The target is a peptidase inhibitor family I36 protein from Streptomyces.

Target sequence: MNARRKFLSVGAATVAALGATLVTAPDASARSMRGCDFPRVCFYKTQADYDAHRPTAAYKDVTSGFQKLGSRARGSVKAVNTRNDDGAIVTFANKPGTVCVQADSWWHFGSDVVTHIRIVDSPTC

Starting minibinder: MLKLLDKLEKEFEKALKKAGKDTRAAKIAFQEIMQDIITEKFEKKLSPKQWEKLQALQQKYHKKVYFAKDVEELEKLFNEFMKEVKAIVKSN

Backbone model:
């Protein structure tokens, strides 16, 4: 994929995209899912967090290696990937292998304990 | 579980009427239905083998939905997805 500029936007998870009073354009609404705003990959520690549209952690950098998930992401029940062209490879503590949380989609982890993330410049990893 | 699947099929049909030819809206609706199926509730009610098959549908259909070109293709994909889910549920 071409050189899309990736914004560094860390801080409070910007969960105001869907339902944000400043965003009336279809683009922002169409790119949000469960309170996760483009271009983030968001994690939901519990089902209640997911049902409340309240991400507990977010990541947005494409990296060459895996990042260890912080305590608010590790072992999450779900993830949402709002990116258009970048997948998120994740690894687990309790099973071998990886999963691709592909672009513009989500993943239900269930009993799998997710531990690391690597956002890659490929929508299906 | 079969009653929930029938309800979700009706919900998708309603969403397709609202979407018209809006491919993005149809993709979102499809994703929402998959989220209602691929849940902790289903994981607990299915055997490990059934659950493994259902989890595999996450990857398969996320990819198919991503590359779908229009609402007609999405409707066909949804019917295929629901057929596969029903087969998994009935396989016990």
């Amino acid at each position: 994929m071409n050189a899309r500029r990736k914004f560094l936007s860390v801080g409070a998870a910007t969960v105001a995209a869907l339902g944000a009073t400043l965003v009336t354009a279809p683009d922002a609404s169409a790119r949000s899912m469960r309170g996760c705003d483009f271009p983030r990959v968001c994690f939901y520690k519990t089902q209640a967090d997911y049902d409340a549209h309240r991400p507990t952690a977010a990541y947005k950098d494409v990296t060459s290696g895996f990042q260890k998930l912080g305590s608010r992401a590790r072992g999450s029940v779900k993830a949402v990937n709002t990116r258009n062209d970048d997948g998120a490879i994740v690894t687990f503590a309790n099973k071998p292998g990886t999963v691709c949380v592909q672009a513009d989609s989500w993943w239900h982890f269930g009993s799998d304990v997710v531990t690391h993330i690597r956002i890659v410049d490929s929508p299906t990893c | 579980m079969l009653k929930l699947l029938d309800k979700l099929e009706k919900e998708f049909e309603k969403a397709l009427k609202k979407a018209g030819k809006d491919t993005r809206a149809a993709k979102i609706a499809f994703q929402e239905i998959m989220q209602d199926i691929i849940t902790e509730k289903f994981e607990k009610k299915l055997s490990p083998k059934q659950w493994e098959k259902l989890q595999a549908l996450q990857q398969k259909y996320h990819k198919k939905v991503y590359f779908a070109k229009d609402v007609e293709e999405l409707e066909k994909l949804f019917n295929e997805f629901m057929k596969e889910v029903k087969a998994i549920v009935k396989s016990n």

All structures and outcomes here are computed predictions, not measurements.

## Trial 1

Q: Binder Gln35, in helix 2, hydrogen-bonds to target Tyr50 and rests against it and Trp106; binder Phe67, in helix 3, contacts target Thr124. Do Gln35→Met and Phe67→Ile make the binder stickier?

A: No, it is predicted to be much less sticky. Met35 keeps only target Trp106, and Ile67 has no stable partner. Either loss could be responsible.

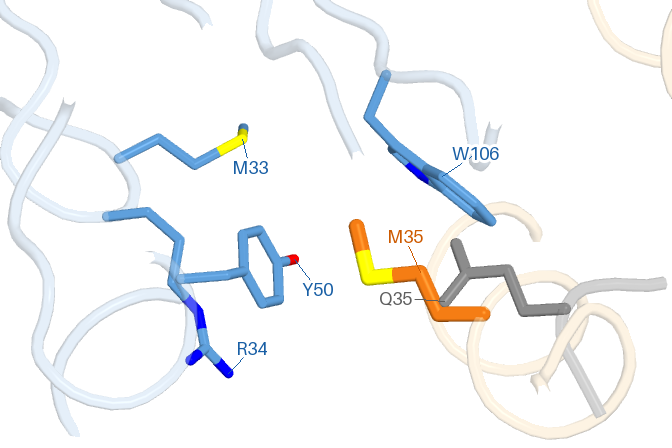
Gln35→Met near target Tyr50 and Trp106, with the old side chain gray, the new orange and target residues blue. The close-ups each come from a single predicted structure, whose polar contacts are dashed; the discussion ignores those that don't recur across predictions.

## Trial 2

Q: Binder Gln35 meets target Tyr50 and Trp106, while Glu40, also in helix 2, grazes target His108. Gln35→Phe with Glu40→His: keep or toss?

A: Toss; predicted binding worsens. Phe35 lies against target Trp106 and Trp107, and His40 against target Gln47. The binder shifts and its Met34 and Ile38 lose packing, perhaps offsetting the new contacts.

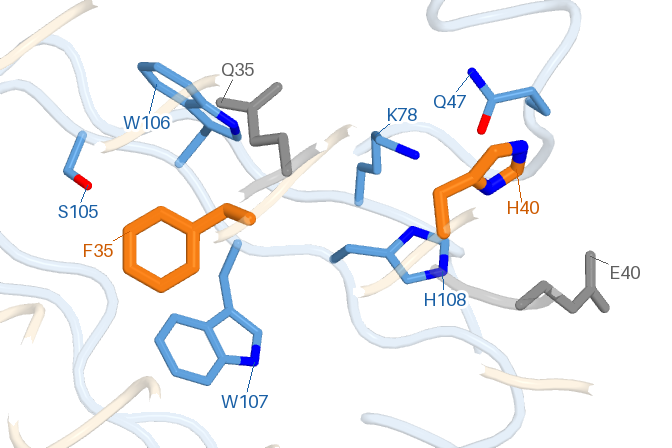
Gln35→Phe and Glu40→His near target Gln47, Trp106 and Trp107, with the old binder overlaid on the new pose.

## Trial 3

Q: In binder helix 2, Met34 contacts target Trp106 and Glu43 hydrogen-bonds to target Ser111. Are Met34→Lys and Glu43→Gln beneficial for engaging the target?

A: No, they are predicted to be highly detrimental. No reliable binding arrangement emerges, so contacts cannot explain the result.

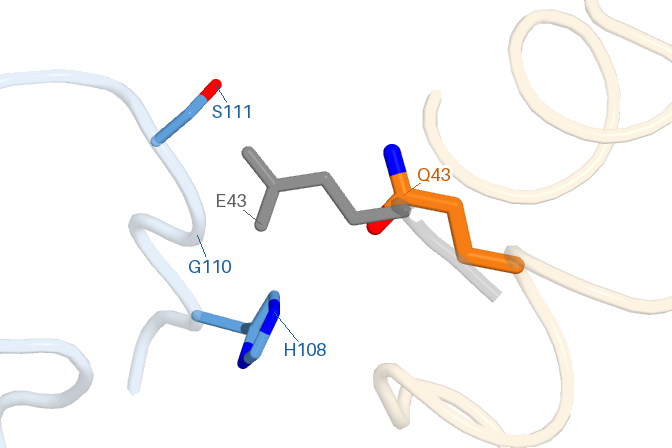
Glu43→Gln near target His108, Gly110 and Ser111.

## Trial 4

Q: Binder Gln31, in helix 2, hydrogen-bonds to target Asp104 and Trp106; Gln55, in helix 3, skims target Trp107, His108 and Asp112. With Gln31→Asn and Gln55→Arg, would binding remain the same?

A: No, it is predicted to increase, and this becomes the incumbent. Asn31 makes only faint contact, but Arg55 lies along target Trp107 and His108 and bonds to the latter's backbone. Arginine's reach may help, though neither mutation is tested alone.

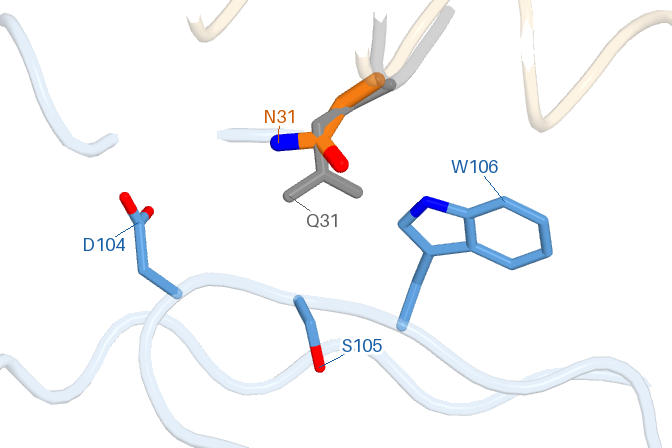
Gln31→Asn near target Asp104, Ser105 and Trp106.

## Trial 5

Q: Binder Ile28, in helix 2, has no stable partner; Gln35 now hydrogen-bonds to target Arg34 and Tyr50. Would swapping in Ile28→Glu and Gln35→Ser be an upgrade?

A: No, the prediction is more of a wash. Glu28 brushes target Arg31 and Ser32. Ser35 retains the target Tyr50 bond and Trp106 packing, so a small hydroxyl may suffice in this pose.

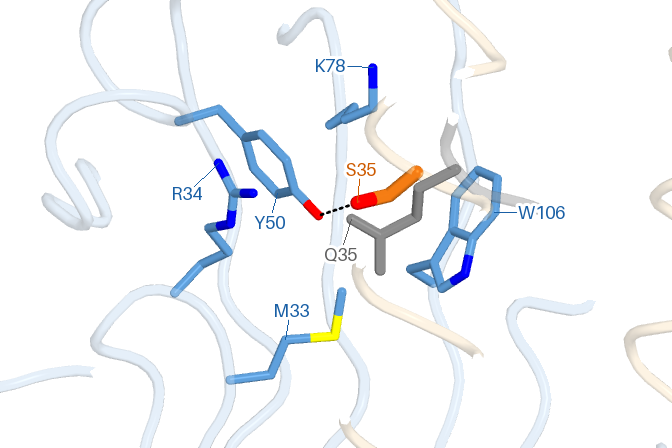
Gln35→Ser near target Arg34, Tyr50 and Trp106.

## Trial 6

Q: Binder Thr39, in helix 2, grazes target His108, while Arg55 engages target Trp107 and His108. Would a variant with Thr39→Val and Arg55→Asn beat the incumbent at binding?

A: Most likely yes, by prediction, and it becomes the incumbent. Val39 settles against target His108, while Asn55 makes only glancing contacts. The binder shifts, letting its Asn31 hydrogen-bond to target Ser105 and the Trp106 backbone. Nonpolar packing and the new fit may together outweigh the lost arginine contacts.

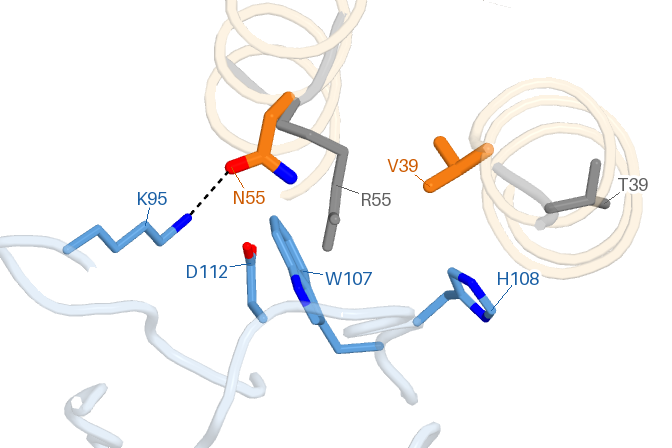
Thr39→Val and Arg55→Asn near target Trp107 and His108, with the old binder overlaid on the new pose.

## Trial 7

Q: Binder Gln35 now lies against target Trp106 and Trp107 and hydrogen-bonds to the His108 backbone; binder Glu75, in helix 4, has no stable partner. Do Gln35→Met and Glu75→Lys make the binder stickier?

A: No, far less sticky in the model. Lys75 also finds no partner. Met35 keeps the packing but lacks the backbone bond, and binder Asn31 loses its bond to target Trp106. Glutamine's amide probably matters here.

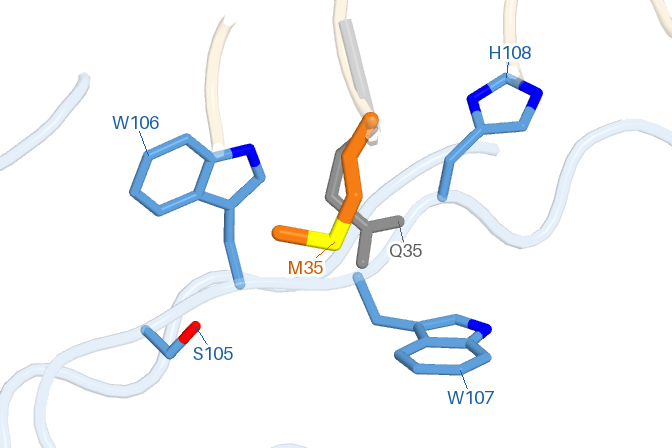
Gln35→Met near target Trp106, Trp107 and His108.

## Trial 8

Q: Binder Gln35 bonds to the target His108 backbone; Lys53, in helix 3, makes no lasting contact. Gln35→Met with Lys53→Arg: keep or toss?

A: Toss; predicted binding worsens sharply. Arg53 stays unengaged, Met35 again only packs, and binder Asn31 loses its hydrogen bonds. A similar drop with a different companion mutation points toward methionine.

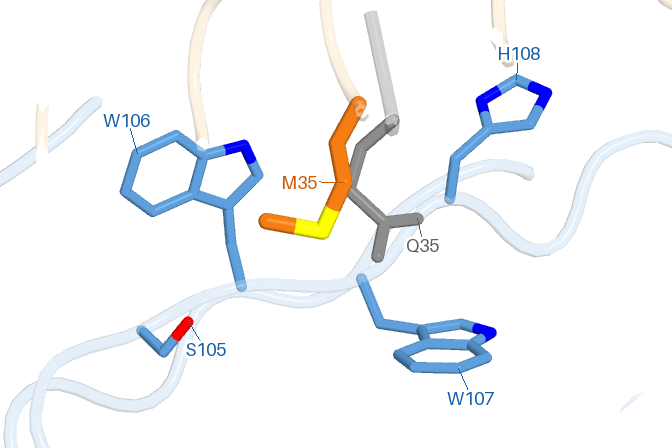
Gln35→Met beside target Ser105 through His108.

## Trial 9

Q: Binder Asn31 hydrogen-bonds to target Ser105 and Trp106; Lys63, in helix 3, brushes target Gln102. Are Asn31→Lys and Lys63→Ile beneficial?

A: No, they are predicted to be very detrimental. Ile63 still brushes target Gln102, while Lys31 trades asparagine's bonds for the target Asp104 backbone. Binder Asp36 and Glu40 also lose contacts. A short amide may fit this strand better.

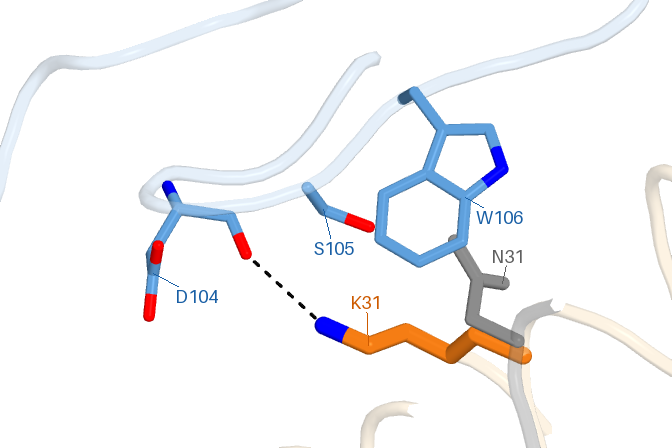
Asn31→Lys near target Asp104, Ser105 and Trp106.

## Trial 10

Q: Binder Asn31 bonds to target Ser105 and Trp106; His62, in helix 3, bonds to the target Cys100 and Gln102 backbones and rests on Trp107. With Asn31→Gln and His62→Gln, would binding remain the same?

A: No, it is predicted to decrease. Gln31 bonds to target Asp104 and Ser105, and Gln62 to target Ser105 and the Trp106 backbone. These apparently fail to replace the old bonds, including binder Gln35's link to target His108, which also disappears.

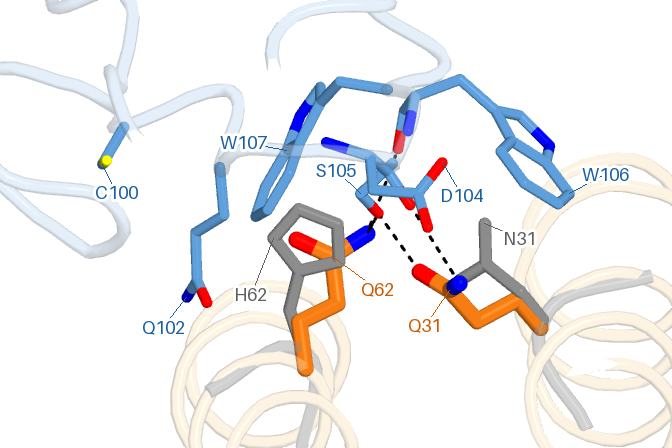
Asn31→Gln and His62→Gln near target Cys100, Gln102 and Ser105, with the old binder overlaid on the new pose.

## Trial 11

Q: Binder Gln35 holds the target backbone at His108, and His62 holds it at Cys100 and Gln102. Would Gln35→Met with His62→Gln be an upgrade?

A: No, a large predicted downgrade. Met35 touches only target Trp106, and Gln62 again turns to target Ser105 and Trp106. Giving up the original backbone anchors on both helices is the likely cost.

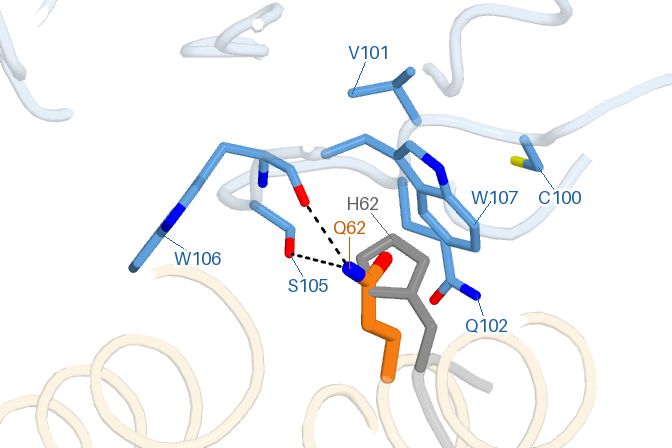
His62→Gln near target Cys100, Gln102, Ser105 and Trp106.

## Trial 12

Q: Binder Gln35 engages target Trp106 through His108; Trp51, in helix 3, skims target Asp112. Would a variant with Gln35→Met and Trp51→Tyr beat the incumbent?

A: Probably not; its predicted binding falls short. Tyr51 has no stable partner, and Met35 again packs without hydrogen bonding. The contacts do not explain why this drop is milder than earlier ones involving methionine.

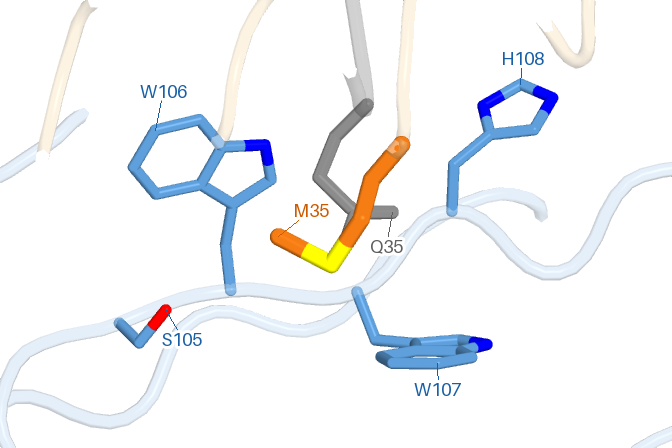
Gln35→Met alongside target Trp106, Trp107 and His108.

## Trial 13

Q: Binder Arg24, in helix 2, forms a salt bridge with target Asp104 despite nearby target Arg31; binder Phe67 contacts target Thr124. Do Arg24→Gln and Phe67→Leu make the binder stickier?

A: No, predicted stickiness falls steeply. Neutral Gln24 loses the bridge, and Leu67 hardly reaches target Thr124. Both the charge and the aromatic ring may contribute.

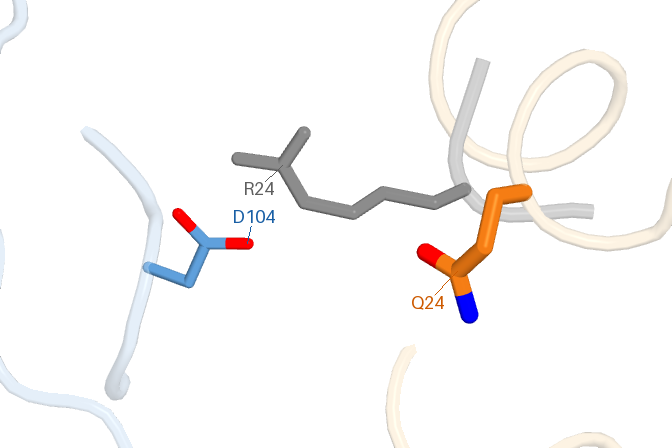
Arg24→Gln near target Asp104.

## Trial 14

Q: Binder Arg24 pairs with target Asp104; Glu40 now bonds to target Gln47, forms a salt bridge with Lys78 and touches His108. Arg24→Val with Glu40→Asp: keep or toss?

A: Toss; modelled binding worsens. Val24 has no stable partner, and the shorter Asp40 bonds only to target His108. Binder Asp36 also leaves target Tyr50. Lost charge pairing is a plausible cause.

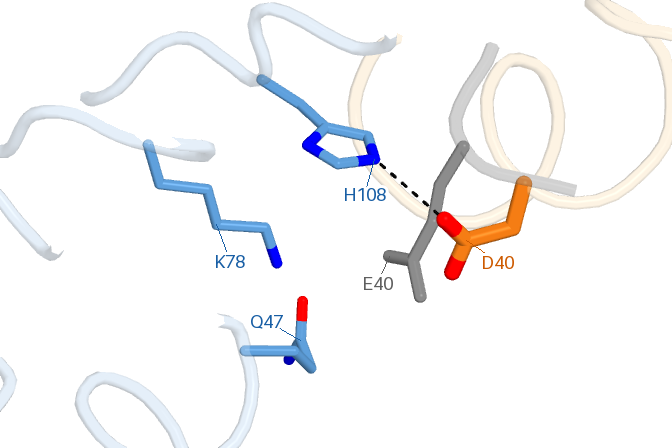
Glu40→Asp near target Gln47, Lys78 and His108.

## Trial 15

Q: Binder Gln35 spans target Trp106 through His108, and Glu40 meets target Gln47, Lys78 and His108. Are Gln35→Ser and Glu40→Thr beneficial?

A: No, they are predicted to be strongly detrimental. Thr40 hydrogen-bonds to target Lys78, but binder Asp36 loses its salt bridge there, and Ser35 only grazes the target. Serine, tolerated in the earlier pose, seems too short for the His108 backbone in this one.

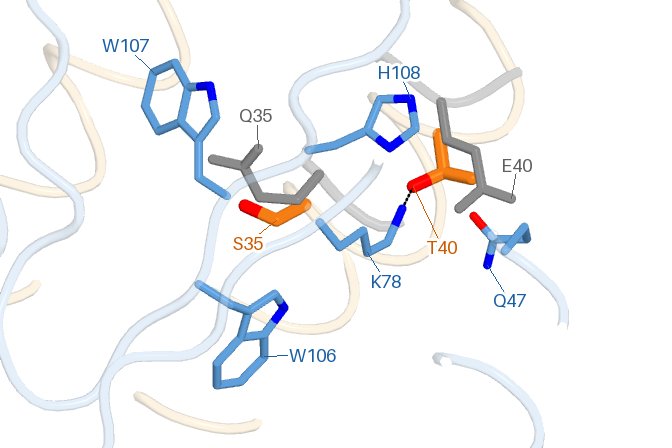
Gln35→Ser and Glu40→Thr near target Lys78, Trp106 and His108.

## Trial 16

Q: Binder Glu40 engages target Gln47, Lys78 and His108; Trp51 skims target Asp112. With Glu40→Thr and Trp51→Arg, would binding remain the same?

A: Yes, about the same in the model, and the incumbent stays. Thr40 only brushes target His108, Arg51 brushes target Asp112, and binder Ile28 gains contact with target Trp106. Glu40 thus appears dispensable, casting more suspicion on the mutations at binder positions 24 and 35 in the previous two trials.

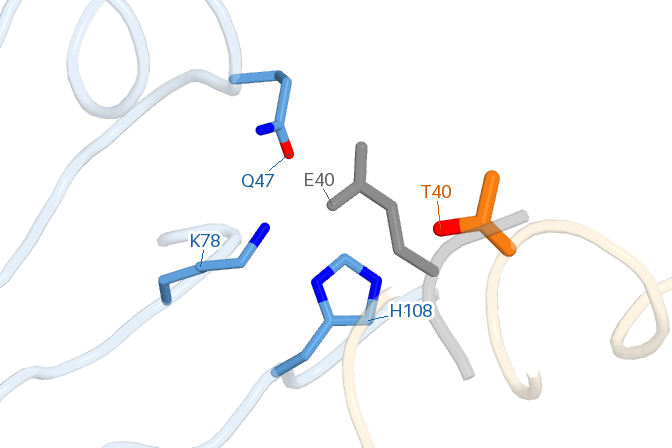
Glu40→Thr near target Gln47, Lys78 and His108.

## Trial 17

Q: Binder Asp36, in helix 2, hydrogen-bonds to target Tyr50 and Trp106 and, like Glu40, forms a salt bridge with target Lys78. Would Asp36→Phe with Glu40→Ile be an upgrade?

A: No, a major predicted downgrade. The binder shifts, and neither new residue holds a stable contact. Replacing both acids with hydrophobic groups probably leaves this polar patch poorly matched.

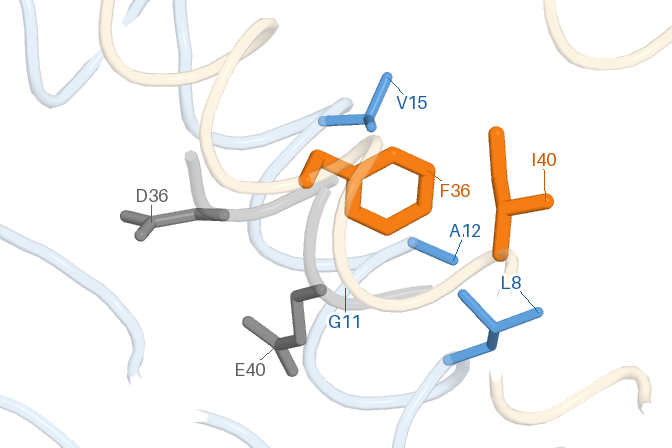
Asp36→Phe and Glu40→Ile with target Leu8, Gly11, Ala12 and Val15, the old binder overlaid on the new pose.

## Trial 18

Q: Binder His62 grips the target Cys100 and Gln102 backbones and rests on Trp107; Lys63 brushes target Gln102. Would a variant with His62→Asn and Lys63→Ser beat the incumbent?

A: Probably not; its predicted binding falls far short. Ser63's backbone bonds to target Gln102. Asn62 touches that residue and bonds to target Ser105, but loses Cys100 and Trp107. Like glutamine, it seems a poor substitute for histidine's ring.

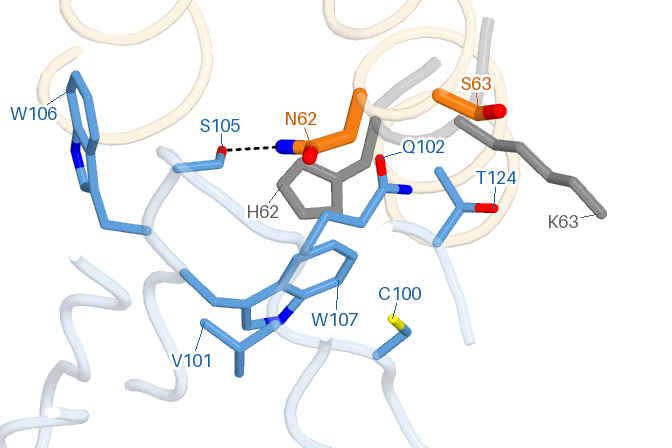
His62→Asn and Lys63→Ser near target Cys100, Gln102, Ser105 and Trp107.

## What the target wants

The best design comes from trial 6 and carries Gln31→Asn, Thr39→Val and Gln55→Asn relative to the start. Its predicted binding is far better, and its interface is modelled with confidence.

Final sequence: MLKLLDKLEKEFEKALKKAGKDTRAAKIAFNEIMQDIIVEKFEKKLSPKQWEKLNALQQKYHKKVYFAKDVEELEKLFNEFMKEVKAIVKSN

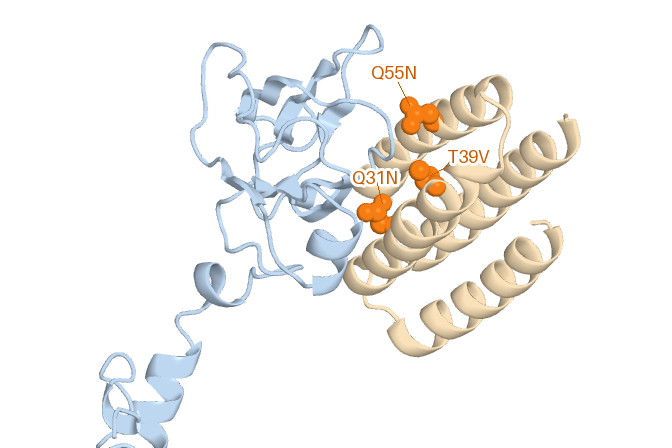
The final complex, with the target pale blue, the binder pale orange and side chains changed from the start as orange spheres.

The predictions favor binder helices 2 and 3 meeting the target's Asp104 to His108 strand with both packing and backbone hydrogen bonds. Because mutations came in pairs, individual preferences are inferred. The best-supported is glutamine at binder position 35, long enough to cross target Trp106 and Trp107 and polar enough to bond to the His108 backbone. The binder also appears to benefit from a short amide at 31, a small nonpolar group at 39 and histidine at 62.

Around that core, the predictions favor binder Arg24 opposite target Asp104, Asp36 beside target Tyr50 and Lys78, and Phe67 against target Thr124. Binder Glu43 and Gln58 add bonds to target Ser111 and His108, while binder positions 40 and 51 seem more tolerant. The predictions argue against methionine or phenylalanine at binder position 35, serine there in the final pose, amides at 62, neutral replacements at 24, and hydrophobic groups replacing the acids at 36 and 40 together.